# Nanobody swaps against a Paenochrobactrum XRE-family regulator

The target was a transcriptional regulator with an XRE-family HTH domain, from Paenochrobactrum.

Target sequence: MSSKSVLENIQNLVGHGVHIVQAVRQSLGYSIEELAVVCGLTSDEITLLENSDQVEPKKLARITSAAGFQPETIDKILVKAS

Starting nanobody, numbered sequentially along the chain: QVQLQESGGGLVQAGGSLRLSCTTSGLTISYHVNSWFRQAPGEEREFVGAILGLYGATDYADSVKGRFTISRDNAKNTFYLQMNSLKTEDTAVYYCAASGFYSGVKWENAKYWGQGTQVTVSS

Modelled complex:
């Protein structure tokens, strides 16, 4: 899946109310365990983040950068969907 | 316990400017979507604008783009709405809001709301 196609899917999922961390993970086709490895986090940490009603901006930037996205691009998706 | 309180509302002539403040306690504003809404008499509450993220990404309703600016002071846990070139149709009660949930529903997702401050723009 191209990076543009992945971004479109993230935009679509967030637009339907999916949590941003979950949207990134699902759009990459990753399991929770696979995203955890990519980000240098534990599976429990990813699960906690996907179930949190807030995400620290620095931690979100770490996850999205590890997944190959510029943090500014993700923030623009979030603010428009907010 | 989370609290949001608007201040800075009042009466202003058309073409004038006004700055609203939203002082928060019990939350960290940089962890939230910080937003402004307004409601005129007999109308539904409408989105005005929002700010989030490390770099302060913003979005605005078309009706206020170019005239209104959201900013924040994370150290004071306060965010602002600078309103310039005010029009009589900007008359409304203005509400600040904060949402800690990063999802795709901006105007009904806010978990925390202020009580509102009246802005009246006279011709």
């Amino acid at each position: 899946m191209s990076s543009k196609s992945v971004l479109e899917n993230i935009q679509n999922l967030v637009g339907h109310g999916v949590h941003i961390v979950q949207a990134v993970r699902q759009s990459l086709g990753y399991s929770i365990e696979e995203l955890a490895v990519v980000c240098g986090l534990t599976s429990d940490e990813i699960t906690l983040l996907e179930n949190s009603d807030q995400v620290e901006p620095k931690k979100l930037a770490r996850i999205t950068s590890a997944a190959g996205f510029q943090p500014e691009t993700i923030d623009k998706i979030l603010v428009k969907a907010s | 316990q989370v609290q949001l309180q608007e201040s800075g509302g009042g009466l202003v002539q058309a073409g004038g400017s006004l700055r609203l403040s939203c002082t928060t306690s019990g939350l960290t504003i940089s962890y939230h979507v910080n937003s402004w809404f307004r409601q005129a008499p007999g109308e539904e509450r409408e989105f005005v604008g929002a700010i989030l993220g490390l770099y302060g990404a913003t979005d605005y309703a078309d009706s206020v783009k170019g005239r209104f600016t959201i900013s924040r002071d994370n150290a004071k846990n306060t965010f602002y709405l600078q309103m310039n070139s005010l029009k009589t149709e900007d008359t409304a009660v203005y509400y600040c809001a904060a949402s800690g949930f990063y999802s795709g529903v901006k105007w009904e997702n806010a978990k925390y709301w202020g009580q509102g401050t009246q802005v009246t723009v006279s011709s």

All structures were computed, and every effect on binding was judged from those predictions rather than measured.

## CDR2 and CDR3 around the target's Leu78

As a result of Leu52→Gly/Phe101→Leu, predicted affinity was gained. In CDR2, Leu52 had rested on the target's Asp75, Leu78 and Val79, whereas glycine only grazed that helix. In CDR3, Phe101 had made a backbone hydrogen bond with the target's Asp53, while leucine settled against Pro57, Leu60 and Leu78, a good match for an aliphatic side chain. The backbone of binder Tyr55 also gained a hydrogen bond to the target's Asp75. The nanobody may have seated itself better, though neither swap was tested alone. This mutant became the parent sequence.

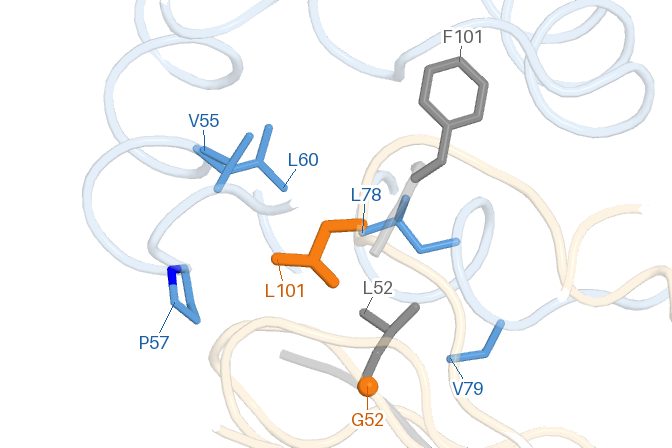
Leu52→Gly/Phe101→Leu near the target's Pro57, Leu60, Leu78 and Val79, with the old binder laid onto the new pose, old side chains gray, new ones orange and target residues blue. Here and below, any dashes link polar atoms that lie close in one sampled model; only those that persist from model to model count as bonds in the text.

Binding under Gly104→Thr was predicted to be impaired. The CDR3 glycine had shared a backbone hydrogen bond with the target's Val14. The mutant could not be placed reliably on the target, leaving no contacts to explain the loss, and it was dropped.

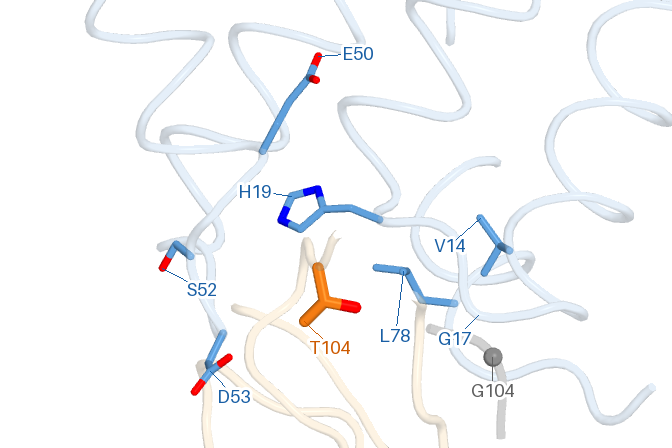
Gly104→Thr laid onto the earlier design's pose, near the target's Val14, His19 and Leu78.

## CDR2 along the target's Asp75 helix

Against the parent sequence, the Gly52→Glu/Gly56→Lys mutant lost heavily on predicted affinity. Both glycines had lain lightly against the target's Asp75, and Gly52 against Val79 too. No trustworthy pose emerged. Two long, charged side chains may have crowded the loop, with glutamate also repelled by the target's aspartate.

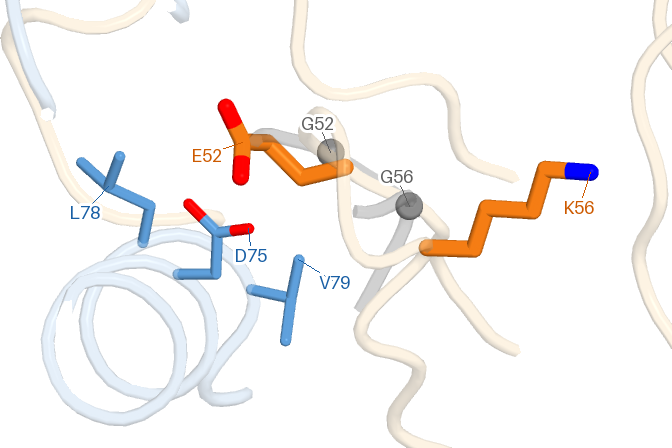
Gly52→Glu/Gly56→Lys beside the target's Asp75, Leu78 and Val79.

As a result of Gly53→Ser/Ala57→Asp, modelled affinity fell. Where glycine had only skimmed the target's Pro57 and Asp75, serine hydrogen-bonded to Asp75. The binder's new aspartate kept alanine's contacts with the target's Asp75 and Lys76 but brought two negative charges close together. That repulsion plausibly outweighed the new bonds, although the swaps were not separated.

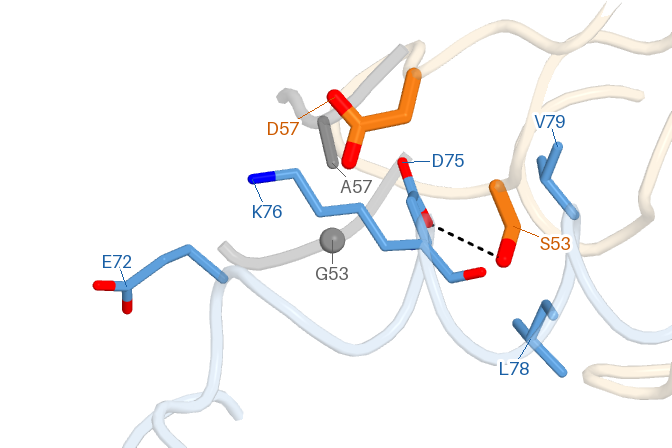
Gly53→Ser/Ala57→Asp beside the target's Glu72, Asp75 and Lys76.

Predicted binding under Tyr55→Phe was weakened. Like tyrosine, phenylalanine lay on the target's Pro71 and Glu72 and kept the backbone hydrogen bond to Asp75, against which it now also packed. The contacts showed no clear cause, but removing the hydroxyl may have left a wholly nonpolar ring poorly suited to these acidic neighbors.

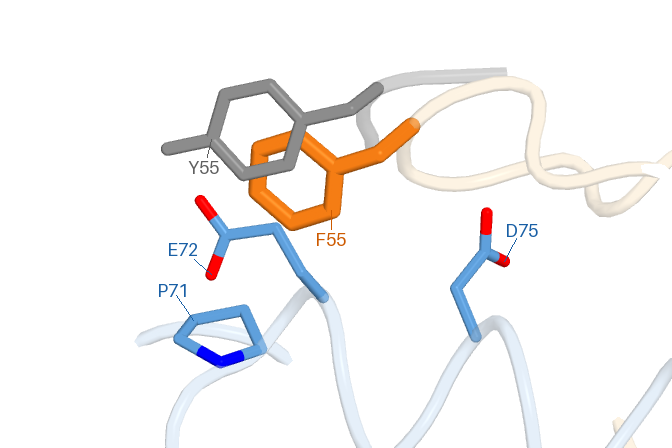
Tyr55→Phe with the target's Pro71, Glu72 and Asp75.

Compared with the parent sequence, the Ile51→Val/Tyr55→Lys mutant tied on computed affinity. Either residue at binder position 51 only brushed the target's Val79. Lysine reproduced tyrosine's contacts with the target's Pro71, Glu72 and Asp75 without forming a salt bridge, suggesting that an aromatic ring was dispensable. The parent sequence stayed unchanged.

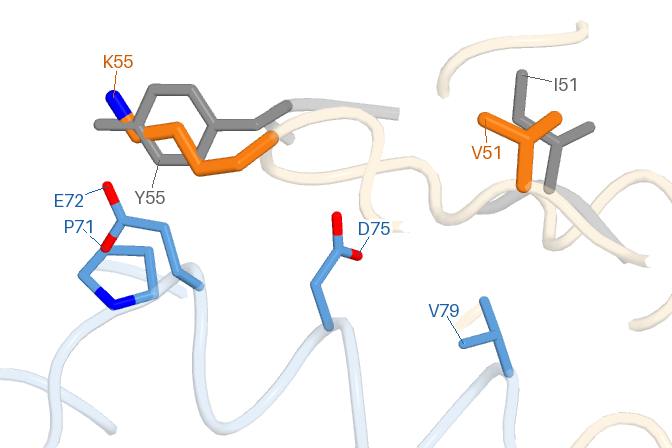
Ile51→Val/Tyr55→Lys near the target's Pro71, Glu72, Asp75 and Val79.

## CDR3 beside the target's Val14 to Ile20

With Tyr102→Ser/Trp107→Ala, predicted affinity was gained. Serine kept tyrosine's contact with the target's His19 and its backbone hydrogen bond with Ile20, giving up the packing on Asp53. Binder position 107 had no consistent contact before or after. Shedding bulk may have let CDR3 settle, but the contacts did not explain the gain or assign it to either swap. Both were carried forward.

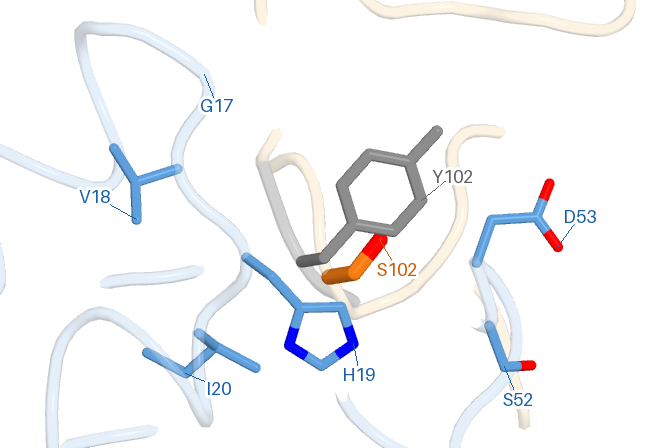
Tyr102→Ser beside the target's His19, Ile20 and Asp53.

Binding under Ile51→Pro/Ser102→Asn was predicted to be severely impaired. Asparagine lay against the target's Asp53 and lost serine's hold on both His19 and the Ile20 backbone. Proline lost isoleucine's faint contact with the target's Val79 and, lacking an amide hydrogen, may have distorted the strand leading into CDR2. Either change could have been responsible.

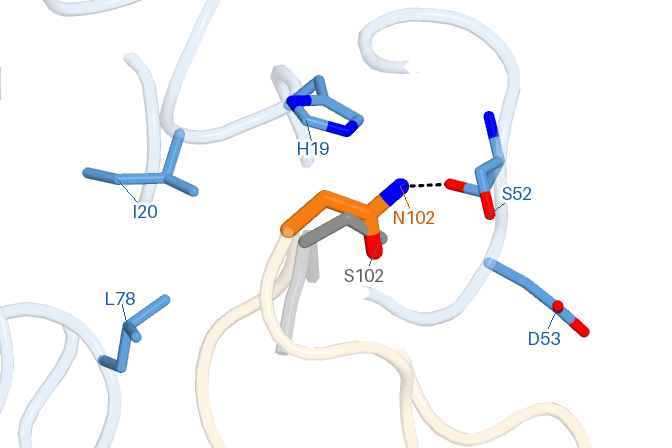
Ser102→Asn near the target's His19, Ile20 and Asp53.

Against the parent sequence, the Ser103→Pro/Gly104→Arg mutant lost by a wide margin on modelled affinity. The original residues had touched the target only lightly, around Val14 and Leu78. Proline now packed on both, and arginine on the target's Gly15. However, binder Ser102 again parted from the target's His19 and Ile20, and binder Val105 left Val79. The swaps probably reshaped the loop at the expense of more valuable contacts.

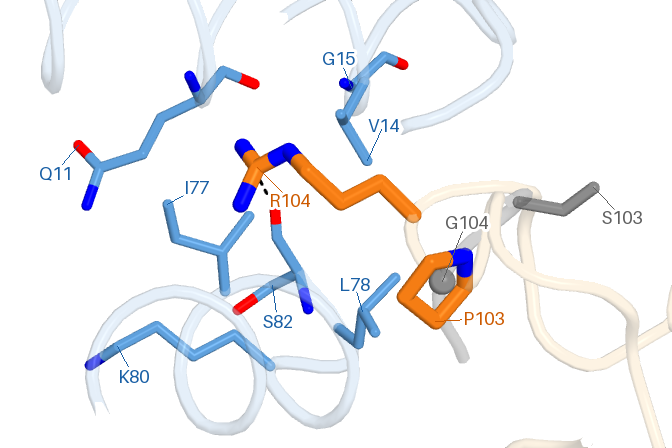
Ser103→Pro/Gly104→Arg near the target's Val14, Gly15 and Leu78, with the old binder laid onto the new pose.

## CDR1 and CDR3 near the target's Asp53 and Gln54

As a result of Tyr31→Asp/Gly104→Thr, computed affinity rose. In CDR1, tyrosine had lain on the target's Glu56 and Pro57; aspartate kept Pro57 and added a backbone hydrogen bond to Gln54. Threonine turned glycine's glancing contact with the target's Val14 into packing. The same threonine swap had lost earlier, so its effect seemed to depend on context, perhaps the trimmed CDR3 or the accompanying aspartate. This mutant became the parent sequence.

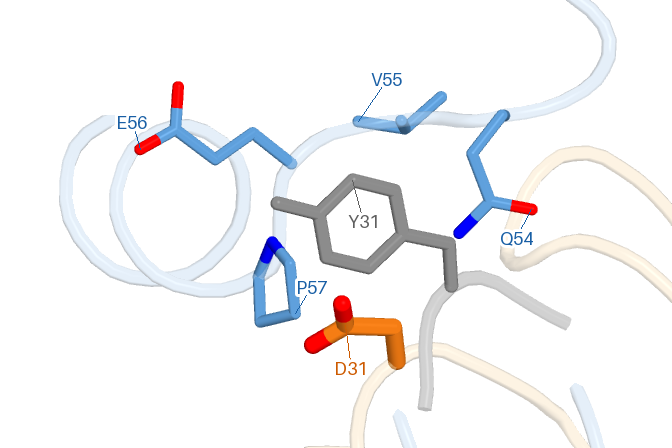
Tyr31→Asp beside the target's Gln54, Glu56 and Pro57.

Predicted binding under Val33→Ala/Gly100→Ala was preserved. Binder position 33 lost its light touch on the target's Leu78 and Val79, while the methyl group added at 100 met Asp53. Binder Gly56 and Ala57 gained backbone hydrogen bonds to the target's Asp75, but binder His32 lost its bond to Gln54 and Leu101 left Leu60. These changes apparently balanced, and the swaps were not kept.

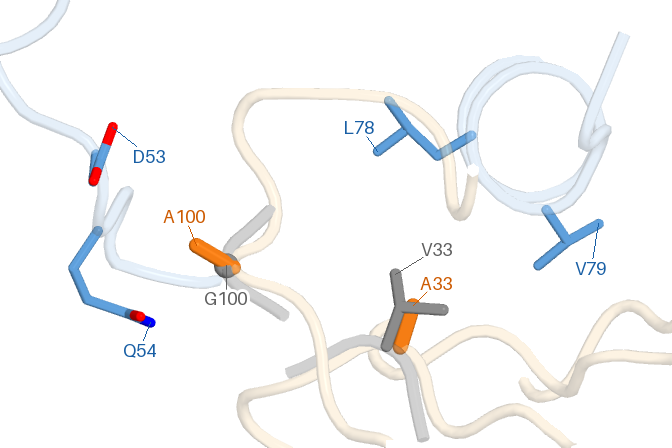
Val33→Ala/Gly100→Ala near the target's Asp53, Gln54, Leu78 and Val79.

## CDR2 and CDR3 across the target's helix and loops

Against the parent sequence, the Ala57→Ser mutant tied on predicted affinity and was set aside. Serine sat on the target's Asp75 and Lys76 just as alanine had. Tolerance of a small neutral group supported the idea that charge had been the trouble with aspartate here.

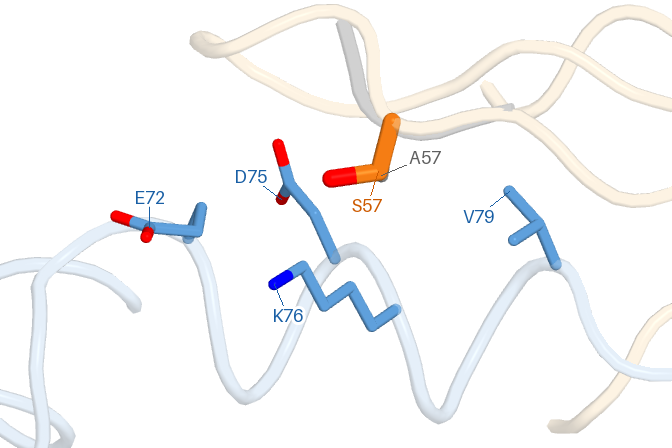
Ala57→Ser beside the target's Asp75 and Lys76.

As a result of Asp59→Met, modelled affinity was lost. This CDR2 aspartate had rested on the target's Val79, and methionine reached Lys80 as well. The added contact did not explain the result, though an acid may have been a better neighbor for that lysine.

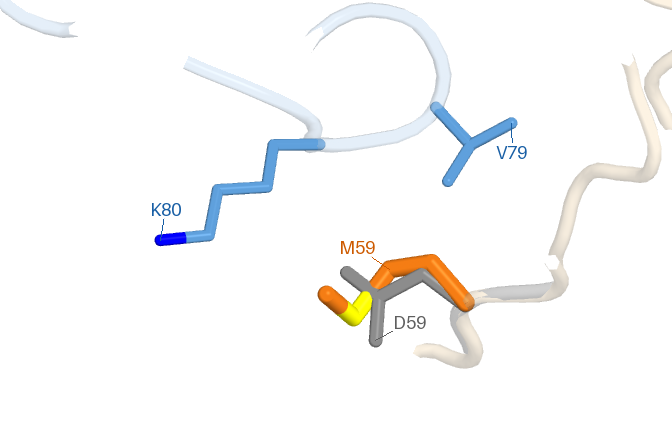
Asp59→Met with the target's Val79 and Lys80.

Binding under Ser102→Ala was predicted to hold steady. Alanine gave up serine's hydrogen bond to the backbone of the target's Asp53, but kept the packing on His19 and Asp53 and the backbone bond with Ile20. Main-chain pairing therefore seemed to matter more than the hydroxyl. Serine remained in the parent sequence.

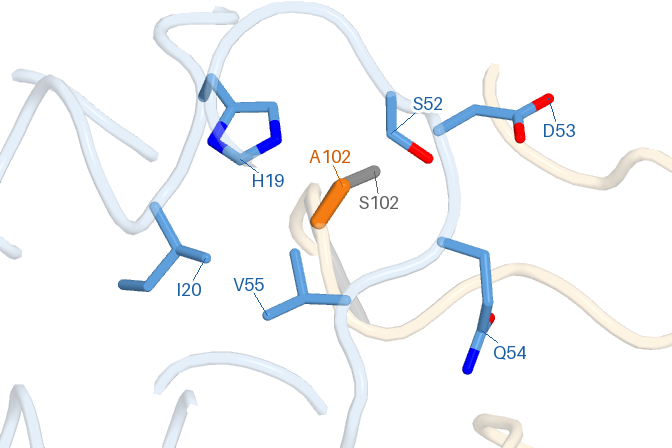
Ser102→Ala beside the target's His19, Ile20 and Asp53.

The Ser30→Thr/Ala50→Ser mutant matched the parent sequence on computed affinity. Binder position 30 still only skimmed the target's Pro57. Serine at 50 kept alanine's packing on the target's Val79 and added a hydrogen bond to its backbone. Meanwhile, binder Val105 lost its backbone bond with the target's Leu78 and its contact with Ala81, possibly cancelling any benefit. Neither swap was retained.

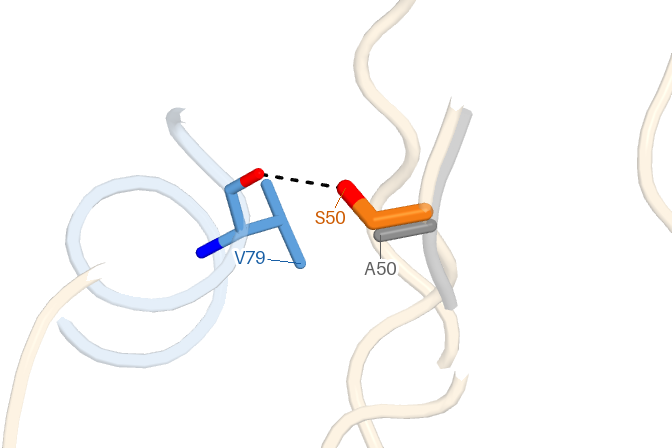
Ala50→Ser beside the target's Val79.

As a result of Tyr55→Ser, predicted affinity was gained. Serine preserved tyrosine's contacts with the target's Pro71 and Glu72 and the backbone bond to Asp75, and added a side-chain hydrogen bond to that aspartate. Binder Gly53 also bonded to Asp75 through its backbone, and binder Leu54 reached the target's Leu60 and Pro71. Alongside the phenylalanine and lysine results, this suggested that polarity suited the position and that a short donor fitted best. The swap was carried forward.

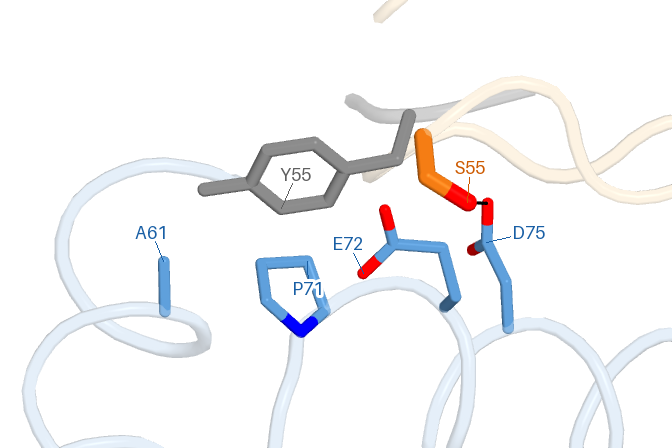
Tyr55→Ser with the target's Pro71, Glu72 and Asp75.

Modelled binding under Ser103→Val/Val105→Ile was impaired. Serine had grazed the target's Leu78, and valine spread similarly faint contact toward Val14 and Gly17 to His19. Isoleucine kept the backbone bond with the target's Leu78 and the packing on Val79 but lost Ala81, while binder Leu101 slipped off Leu60. The extra bulk may have nudged CDR3 out of place.

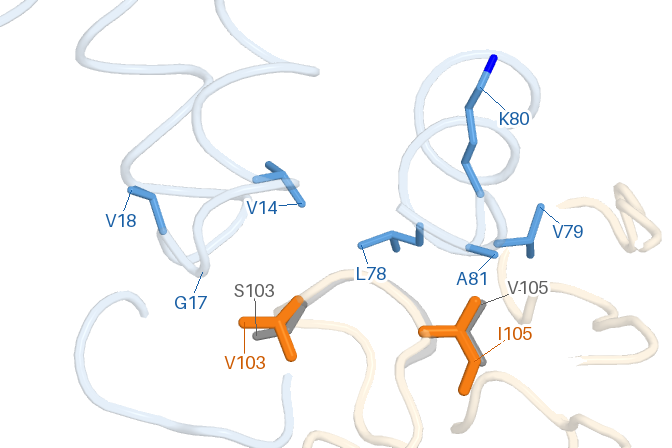
Ser103→Val/Val105→Ile near the target's Val14, Val18, Leu78, Val79 and Ala81.

## The interface as a whole

The best design carried Tyr31→Asp/Leu52→Gly/Tyr55→Ser/Phe101→Leu/Tyr102→Ser/Gly104→Thr/Trp107→Ala. Its predicted binding was far better than that of the starting nanobody, and its interface was modelled with confidence.

Final sequence: QVQLQESGGGLVQAGGSLRLSCTTSGLTISDHVNSWFRQAPGEEREFVGAIGGLSGATDYADSVKGRFTISRDNAKNTFYLQMNSLKTEDTAVYYCAASGLSSTVKAENAKYWGQGTQVTVSS

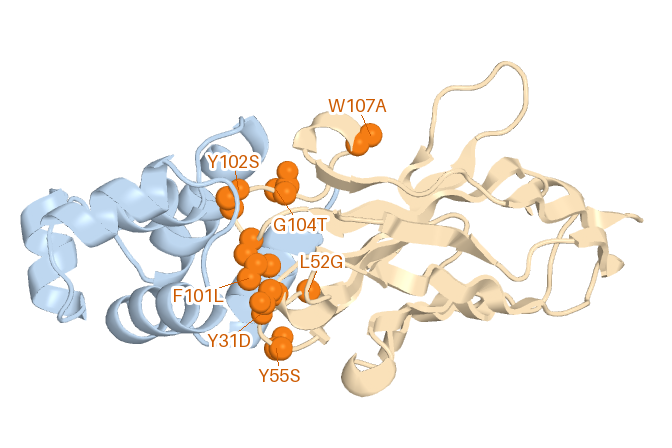
The final complex, with the target pale blue, the binder pale orange and the side chains that differ from the start as orange spheres.

The predictions favored a compact CDR2 wrapped around the target's Asp75, offering backbone hydrogen bonds from binder positions 53 to 57, with glycine at 52, a short hydroxyl side chain at 55 and a small neutral residue at 57. They also favored aliphatic packing, with binder Leu54 and Leu101 covering the target's Pro57, Leu60, Ile74 and Leu78 between them.

CDR3 fared best when its backbone paired with the target's Ile20 through a small residue at 102, and with Leu78 through Val105. Around this core, binder Asp31 and His32 met the target's Gln54, Thr104 met Val14, Ala50 and Asp59 met Val79, and Lys111 formed a salt bridge with Asp53.

The predictions argued against a nonpolar ring at binder position 55 and methionine at 59. On the less certain evidence of paired swaps, they also disfavored acids near the target's Asp75, long charged residues at binder positions 52 and 56, prolines at 51 or 103, and added CDR3 bulk that disturbed the backbone pairing or leucine packing.